Substitutions in an antibody Fv against an ATP synthase delta/epsilon domain

The surface covered by this binder was a stretch of beta strands bearing aromatic and aliphatic side chains, with a short loop at its edge. It belongs to an ATP synthase F1 complex delta/epsilon subunit N-terminal domain-containing protein from the Parcubacteria group. All structures and outcomes here were computed with a structural model, so they are plausible predictions that no measurement has verified.

Target sequence: MRLYIYKLDKTLYEGDADVVSLPAEDGEIAVLPHHAPIVTSLKKGTISVKNDSDKKVFSIESGFAEINQEQTILLVK

Starting antibody Fv: VH: EVQLVQSGAEVKKPGSSVKVSCKASGYTFVATLTHWVRQAPGQGLEWIGEITDVGAYKKYNQKFKDRATLTVDKSTSTAYMELSSLRSEDTAVYYCARIGFRPGKPPRFVWGQGTLVTVSS VL: DIQMTQSPSSVSASVGDRVTITCKASQSIDDDLAWYQQKPGKSPKLLIYKTSNRESGVPSRFSDSGSGTDFTLTISSLQPEDFATYFCQQDYSDTWTFGGGTKVEIK

Here is the predicted structure of the unmutated complex.
Amino acid sequence: MRLYIYKLDKTLYEGDADVVSLPAEDGEIAVLPHHAPIVTSLKKGTISVKNDSDKKVFSIESGFAEINQEQTILLVK
Amino acid sequence: EVQLVQSGAEVKKPGSSVKVSCKASGYTFVATLTHWVRQAPGQGLEWIGEITDVGAYKKYNQKFKDRATLTVDKSTSTAYMELSSLRSEDTAVYYCARIGFRPGKPPRFVWGQGTLVTVSS
Amino acid sequence: DIQMTQSPSSVSASVGDRVTITCKASQSIDDDLAWYQQKPGKSPKLLIYKTSNRESGVPSRFSDSGSGTDFTLTISSLQPEDFATYFCQQDYSDTWTFGGGTKVEIK
Repeated sequence: MRLYIYKLDKTLYEGDADVVSLPAEDGEIAVLPHHAPIVTSLKKGTISVKNDSDKKVFSIESGFAEINQEQTILLVK
Repeated sequence: EVQLVQSGAEVKKPGSSVKVSCKASGYTFVATLTHWVRQAPGQGLEWIGEITDVGAYKKYNQKFKDRATLTVDKSTSTAYMELSSLRSEDTAVYYCARIGFRPGKPPRFVWGQGTLVTVSS
Repeated sequence: DIQMTQSPSSVSASVGDRVTITCKASQSIDDDLAWYQQKPGKSPKLLIYKTSNRESGVPSRFSDSGSGTDFTLTISSLQPEDFATYFCQQDYSDTWTFGGGTKVEIK
């Protein structure tokens, strides 16, 4: 899936991702390609991005997620 | 370049409402965060609130939360600020300020030109 | 809310002078401070964000320093176009608050 992660003053991630784990308001969620559209807030925690053999981790204070069939957009603090 | 264009000046009576628009042009953003700020004549800057077109997030300055309503229309790249129960002390220039995110480029921070709202009997 | 106390409220200066403006936060805001310039009848213009990050097109004579609660904007050699009002703004919390402004006037 196409993934964008933006902080207010910089880009944290732009590219493809196989799996993204998010600290959603109601608990940790895993975002896979082709899942149903989701809109959720993010709480303090860790975003985990896996693409092929690469894994990247981002610590956030809060944020918002918009997930759909074309892309996943995260705006974080 | 990116430009924020606000709706024109308005003259309102006490007790009425005003809705100010703020439209982006020039570029398509993946995501935006729009702030609203006002400045009364001869005064400093006062933050009203913020809204993003990612999810349903919005936040208000406590002073305005009962009277201000922020909305966004992502399809037209337009943000709106509505202020109800207007008083003479609401006379100010109202600004939008937007952080826009684009692929492969640093975020753009842009201010609109301002909208004068005059509240008088 | 985090209150921002800015001083002085005004300063009279000549072209070529060094001008220093201070901003104090009511609690620590780490380095999440921005500086704006505003000329009469114009919208604010961002100069510096998140302390030490100069916005594109802003001349190098504008610099800042500080962290925590005490911050300083310096104009190293004042130019004719620098006569304006300057505001600090915290972006640490999920609300914005601004300093009261400093008017830089021609002497």

Residues are numbered sequentially along each chain, without an antibody numbering scheme, and heavy and light always denote the binder. At the start, the three heavy-chain binding loops (CDR-H1, H2 and H3) made most of the contacts, while light Tyr49 and Lys50 lay against target Asp9. Each design was made from, and compared with, the best one so far, called the parent.

The first design carried heavy R102K in CDR-H3, where the arginine grazed target Tyr6 and Glu14. The predicted effect was neutral, and the parent was kept. Lysine grazed the same pair, probably because one long, positive side chain stood in for another.

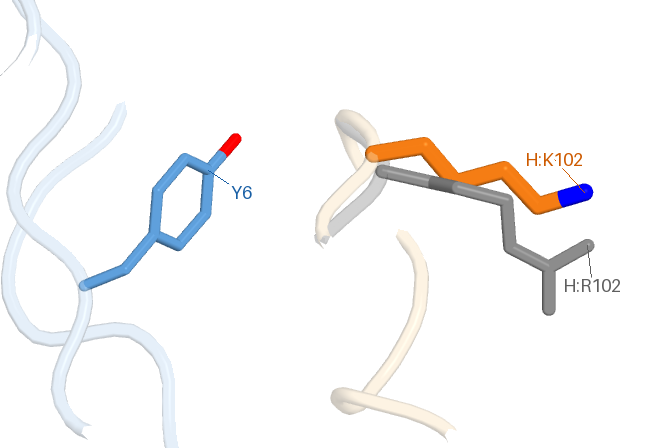
Heavy R102K beside target Tyr6, with the old side chain gray, the new one orange and target residues blue. Each close-up shows one of several predicted models, with close polar atoms joined by dashes; the text follows the consensus of the predictions, so the two can differ.

Heavy E50I came with light D91E. The CDR-H2 glutamate had no lasting target contact, and the CDR-L3 aspartate only brushed target Leu8. The pair was predicted to be harmless but was not adopted. Neither new residue held a contact. Elsewhere, heavy Leu33 met target Leu8 and light Asp94 formed a salt bridge with target Lys77, so added contacts did not guarantee improvement.

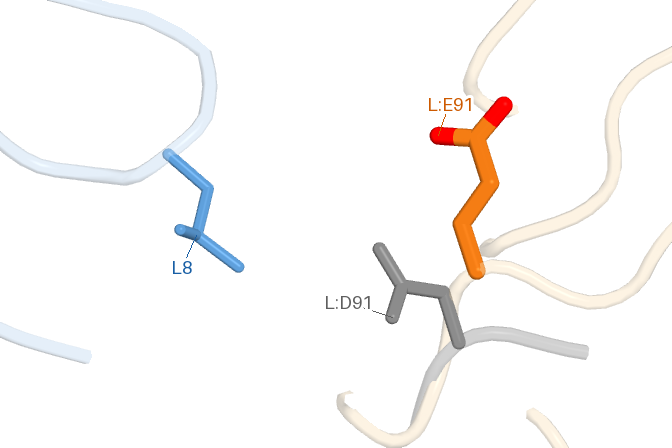
Light D91E with target Leu8.

Heavy P107L replaced a CDR-H3 proline that rested on target Leu8. The calculation disfavored it. No reliable binding arrangement emerged; proline restricts the backbone, and the loop may have needed that restraint.

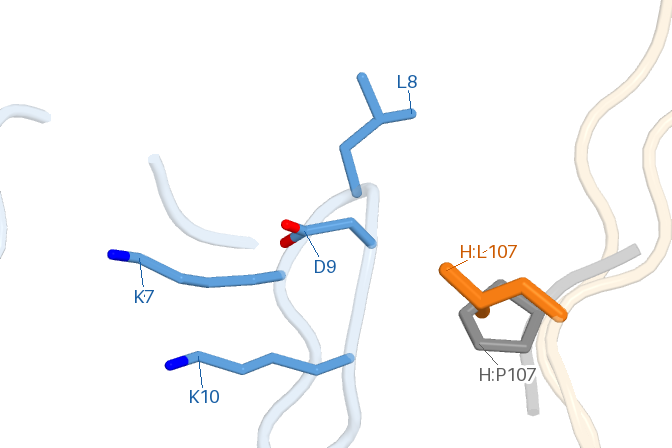
Heavy P107L with target Lys7, Leu8, Asp9 and Lys10.

Heavy G104R altered a CDR-H3 glycine whose backbone hydrogen-bonded to target Glu14. The calculation was indifferent, and glycine stayed. Arginine preserved the bond, presumably because it required no side chain, and the backbone of light Tyr92 gained one to target Lys77.

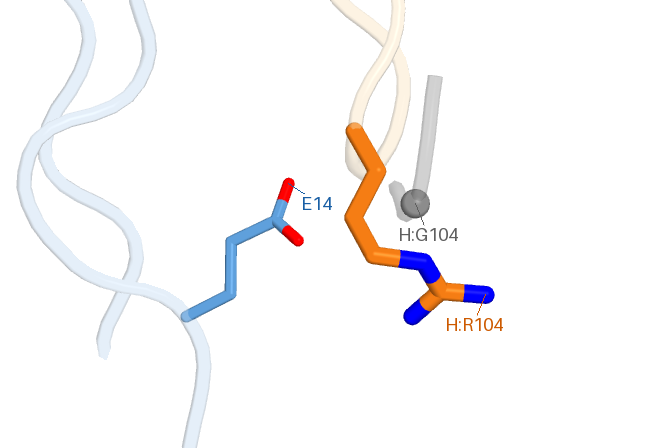
Heavy G104R with target Glu14.

Next door, heavy P103N replaced a proline that skimmed target Tyr4, Tyr6 and Glu14. This was predicted to be harmless, and the parent stood. Asparagine settled against Glu14, apparently an even trade for those faint contacts.

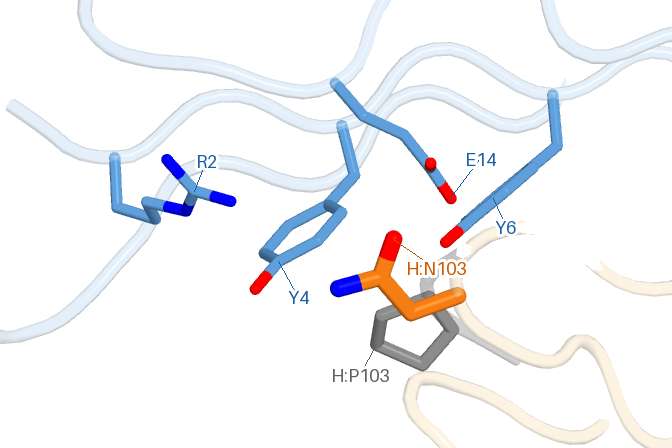
Heavy P103N with target Arg2, Tyr4, Tyr6 and Glu14.

Heavy F101K/P107K changed two CDR-H3 residues: the phenylalanine lay against target Tyr6, Leu8 and Leu75, and the proline against Leu8. The predicted effect was strongly negative. The model could not place the antibody confidently. Burying charges on a hydrophobic patch was probably costly, although the two substitutions' shares could not be separated.

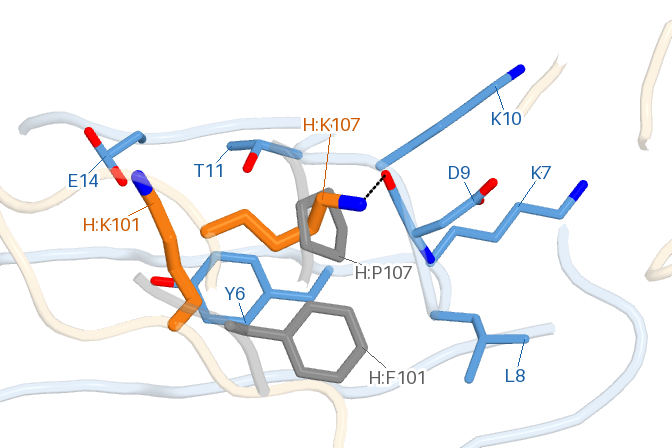
Heavy F101K/P107K with target Tyr6, Lys7, Leu8, Asp9, Lys10, Thr11 and Glu14.

Heavy F101V removed the same ring, while light D91S replaced the aspartate at the fringe of target Leu8. The design was heavily disfavored. Its binding geometry was uncertain, but valine may have been too short to span the ring's patch.

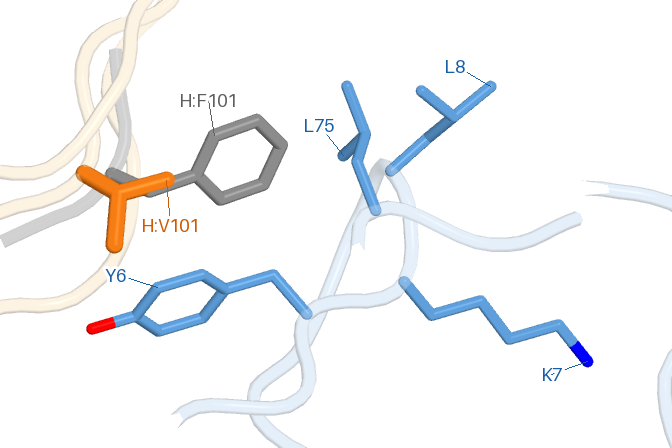
Heavy F101V, overlaid on the parent's pose, with target Tyr6, Lys7, Leu8 and Leu75.

In CDR-H2, heavy G55I/Y57M replaced a glycine without steady contacts and a tyrosine lying on target Phe64. Together they were predicted to be harmful. No dependable complex resulted. Losing either aromatic packing or glycine's backbone freedom could have been responsible.

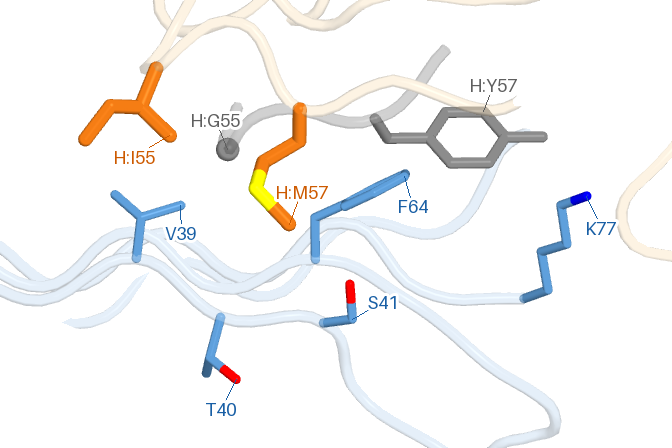
Heavy G55I/Y57M with target Val39, Thr40, Ser41, Phe64 and Lys77.

Heavy V30L was combined with light T51S. The CDR-H1 valine touched target Tyr4 and Ile73, whereas the CDR-L2 threonine had no stable target partner. The calculation favored this design, and it became the parent. Leucine kept both contacts and also reached target Tyr6, while serine made none. The longer hydrophobic side chain was the likelier cause, though neither substitution was tested alone.

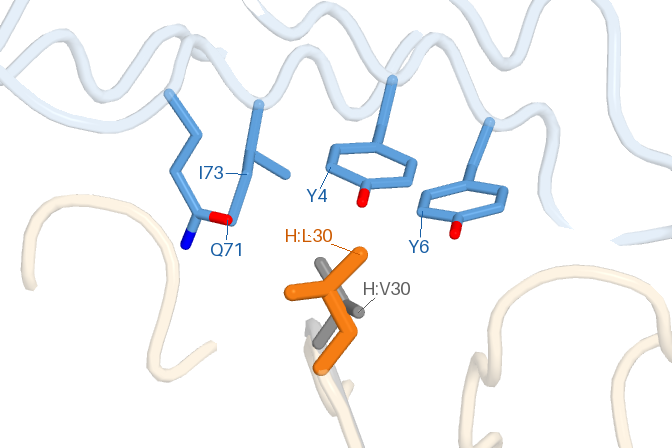
Heavy V30L with target Tyr4, Tyr6, Gln71 and Ile73.

Heavy F101I and light D94Q replaced the ring on target Tyr6, Leu8 and Leu75 and a CDR-L3 aspartate that, in this parent, formed a salt bridge with target Lys77. The predicted effect was very negative. The new contacts could not be assigned reliably. Isoleucine lacks a flat face and glutamine lacks a charge, and either loss might have mattered.

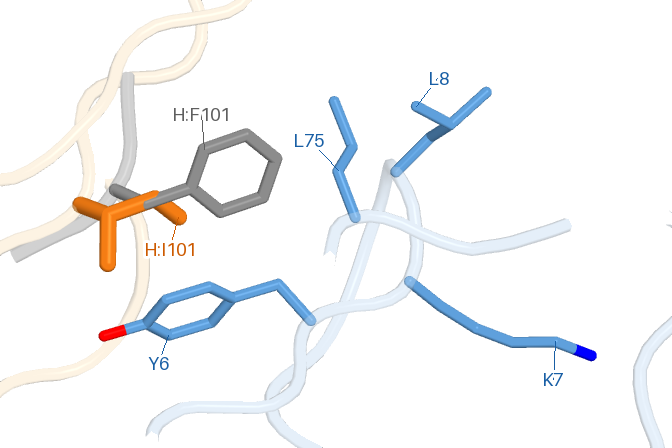
Heavy F101I with target Tyr6, Lys7, Leu8 and Leu75.

Heavy T52W enlarged a CDR-H2 residue that only just reached target Leu75 in the parent. It was predicted to be very harmful. The antibody found no convincing position, perhaps because tryptophan needed more room than the site offered.

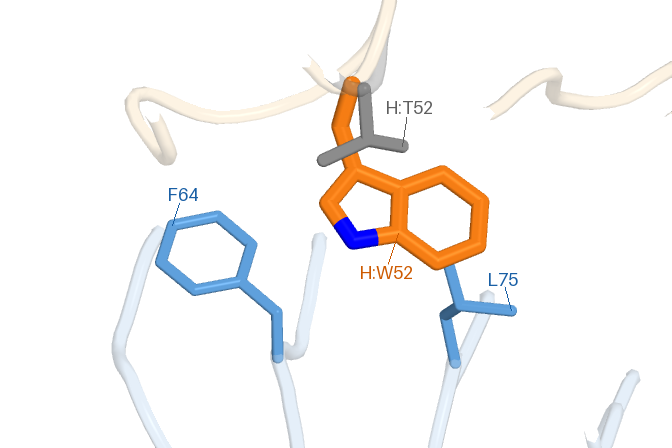
Heavy T52W, overlaid on the parent's pose, with target Phe64 and Leu75.

Heavy P103W replaced a proline that now leaned on target Tyr4. The calculation strongly disfavored it, leaving the complex poorly defined. Since asparagine had been tolerated in the earlier parent, bulk seemed a better explanation than the loss of proline itself.

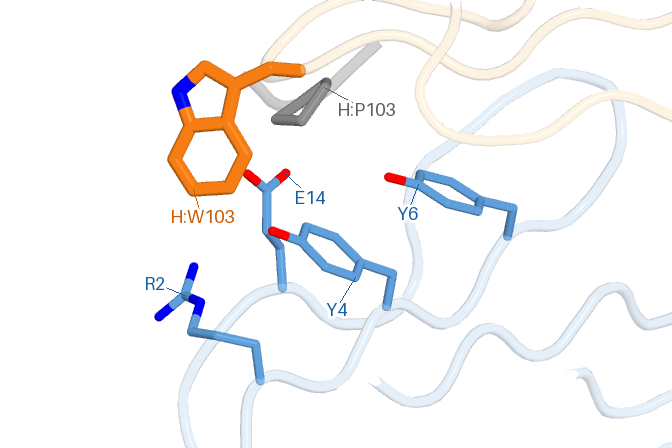
Heavy P103W with target Arg2, Tyr4, Tyr6 and Glu14.

Heavy R102S shortened the side chain that grazed target Tyr6 and Glu14. The predicted effect was positive, making this the new parent. Serine's equally faint contacts did not explain the gain, but heavy Pro107 regained packing against target Leu8. As lysine had made no difference, shedding length or positive charge may have helped the loop settle.

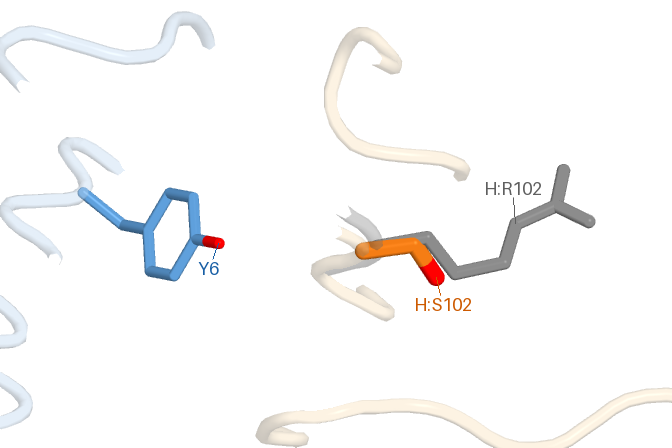
Heavy R102S with target Tyr6.

Heavy I99V/F101H changed a CDR-H3 isoleucine on target Leu8 and the phenylalanine on target Tyr6, Leu8 and Leu75. The design was disfavored by a wide margin. Valine kept its contact; histidine kept Tyr6 and Leu8 and hydrogen-bonded to the backbone of target Lys7, but lost Leu75. Heavy Ala31 gained target Tyr6, while heavy Pro107 left Leu8. The polar bond apparently could not repay the lost hydrophobic packing.

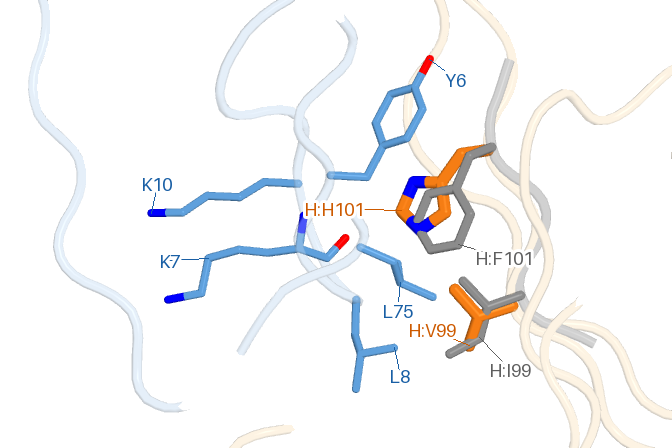
Heavy I99V/F101H with target Tyr6, Lys7, Leu8, Lys10 and Leu75.

Heavy F101Y added a hydroxyl to that same ring. The predicted effect was negative. Tyrosine touched target Tyr6, Lys7 and Leu75 and hydrogen-bonded to the Lys7 backbone, but lost target Leu8, as did heavy Leu33 and Pro107. Satisfying the hydroxyl may have shifted the ring and loosened the cluster around that leucine.

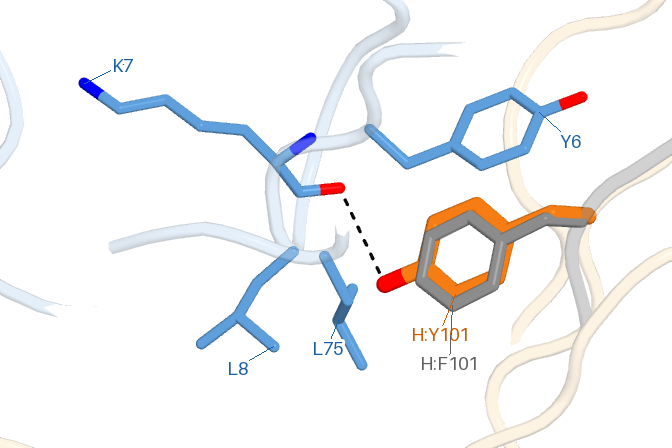
Heavy F101Y with target Tyr6, Lys7, Leu8 and Leu75.

Heavy L30M/P107L exchanged the leucine on target Tyr4, Tyr6 and Ile73 and the proline that now lay along target Leu8, Asp9 and Lys10. The pair was predicted to be very harmful. No trustworthy arrangement was found. P107L had been disfavored alone and probably contributed, while methionine's part remained unknown.

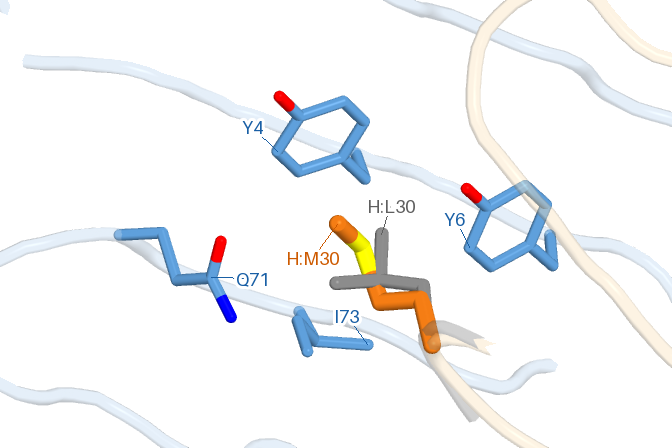
Heavy L30M with target Tyr4, Tyr6, Gln71 and Ile73.

Heavy L33I/P107D changed that proline together with a CDR-H1 leucine that also touched target Leu8. The calculation strongly disfavored the design. Its contacts were unresolved, but aspartate may have freed the backbone and repelled target Asp9, and isoleucine's different branching may have disturbed packing.

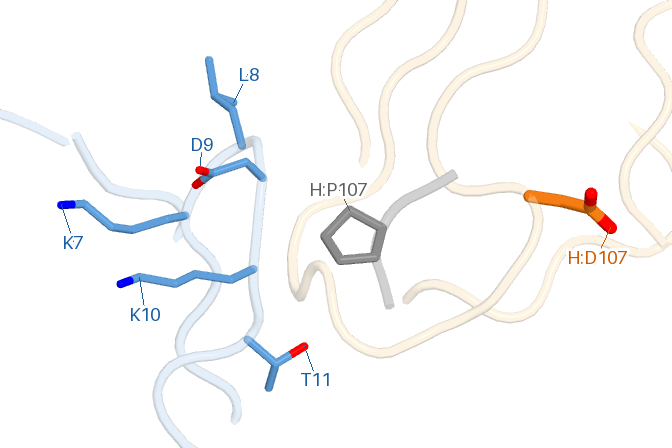
Heavy P107D, overlaid on the parent's pose, with target Lys7, Leu8, Asp9, Lys10 and Thr11.

The best design overall carried heavy V30L/R102S and light T51S. It was strongly favored over the start, and its interface was predicted with moderate confidence.

Final sequence: VH: EVQLVQSGAEVKKPGSSVKVSCKASGYTFLATLTHWVRQAPGQGLEWIGEITDVGAYKKYNQKFKDRATLTVDKSTSTAYMELSSLRSEDTAVYYCARIGFSPGKPPRFVWGQGTLVTVSS VL: DIQMTQSPSSVSASVGDRVTITCKASQSIDDDLAWYQQKPGKSPKLLIYKSSNRESGVPSRFSDSGSGTDFTLTISSLQPEDFATYFCQQDYSDTWTFGGGTKVEIK

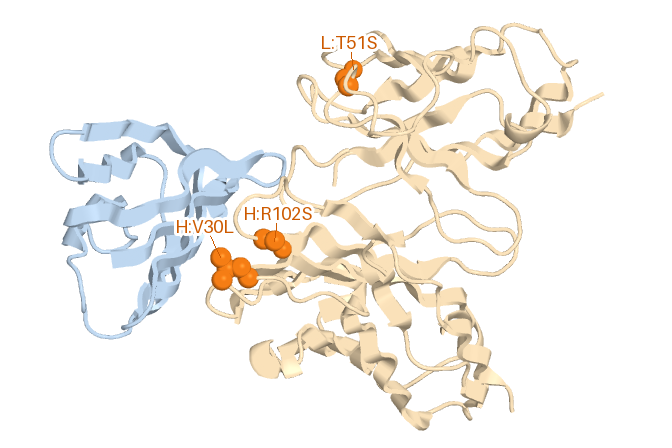
The final complex, with the target pale blue, the binder pale orange and side chains that differ from the start as orange spheres.

Taken together, the predictions favored hydrophobic packing around target Leu8, supplied by heavy Leu33, Ile99, Phe101 and Pro107. Every design that replaced the phenylalanine or that proline fared worse. On the strands, the favored design placed heavy Leu30 over target Tyr4, Tyr6 and Ile73, and heavy Thr52, Val54 and Tyr57 around target Phe64. Its polar links ran from heavy Tyr57 to the target Ser41 backbone, from the heavy Gly104 backbone to target Glu14, and from heavy framework Lys74 to target Glu66.

In the heavy chain, the predictions therefore favored a nonpolar aromatic ring at 101, proline at 107, small, uncharged serine at 102 and probably leucine at 30. They argued against tryptophan's bulk at 52 or 103, against charge at 101 or 107, and against giving up hydrophobic packing to gain a hydrogen bond.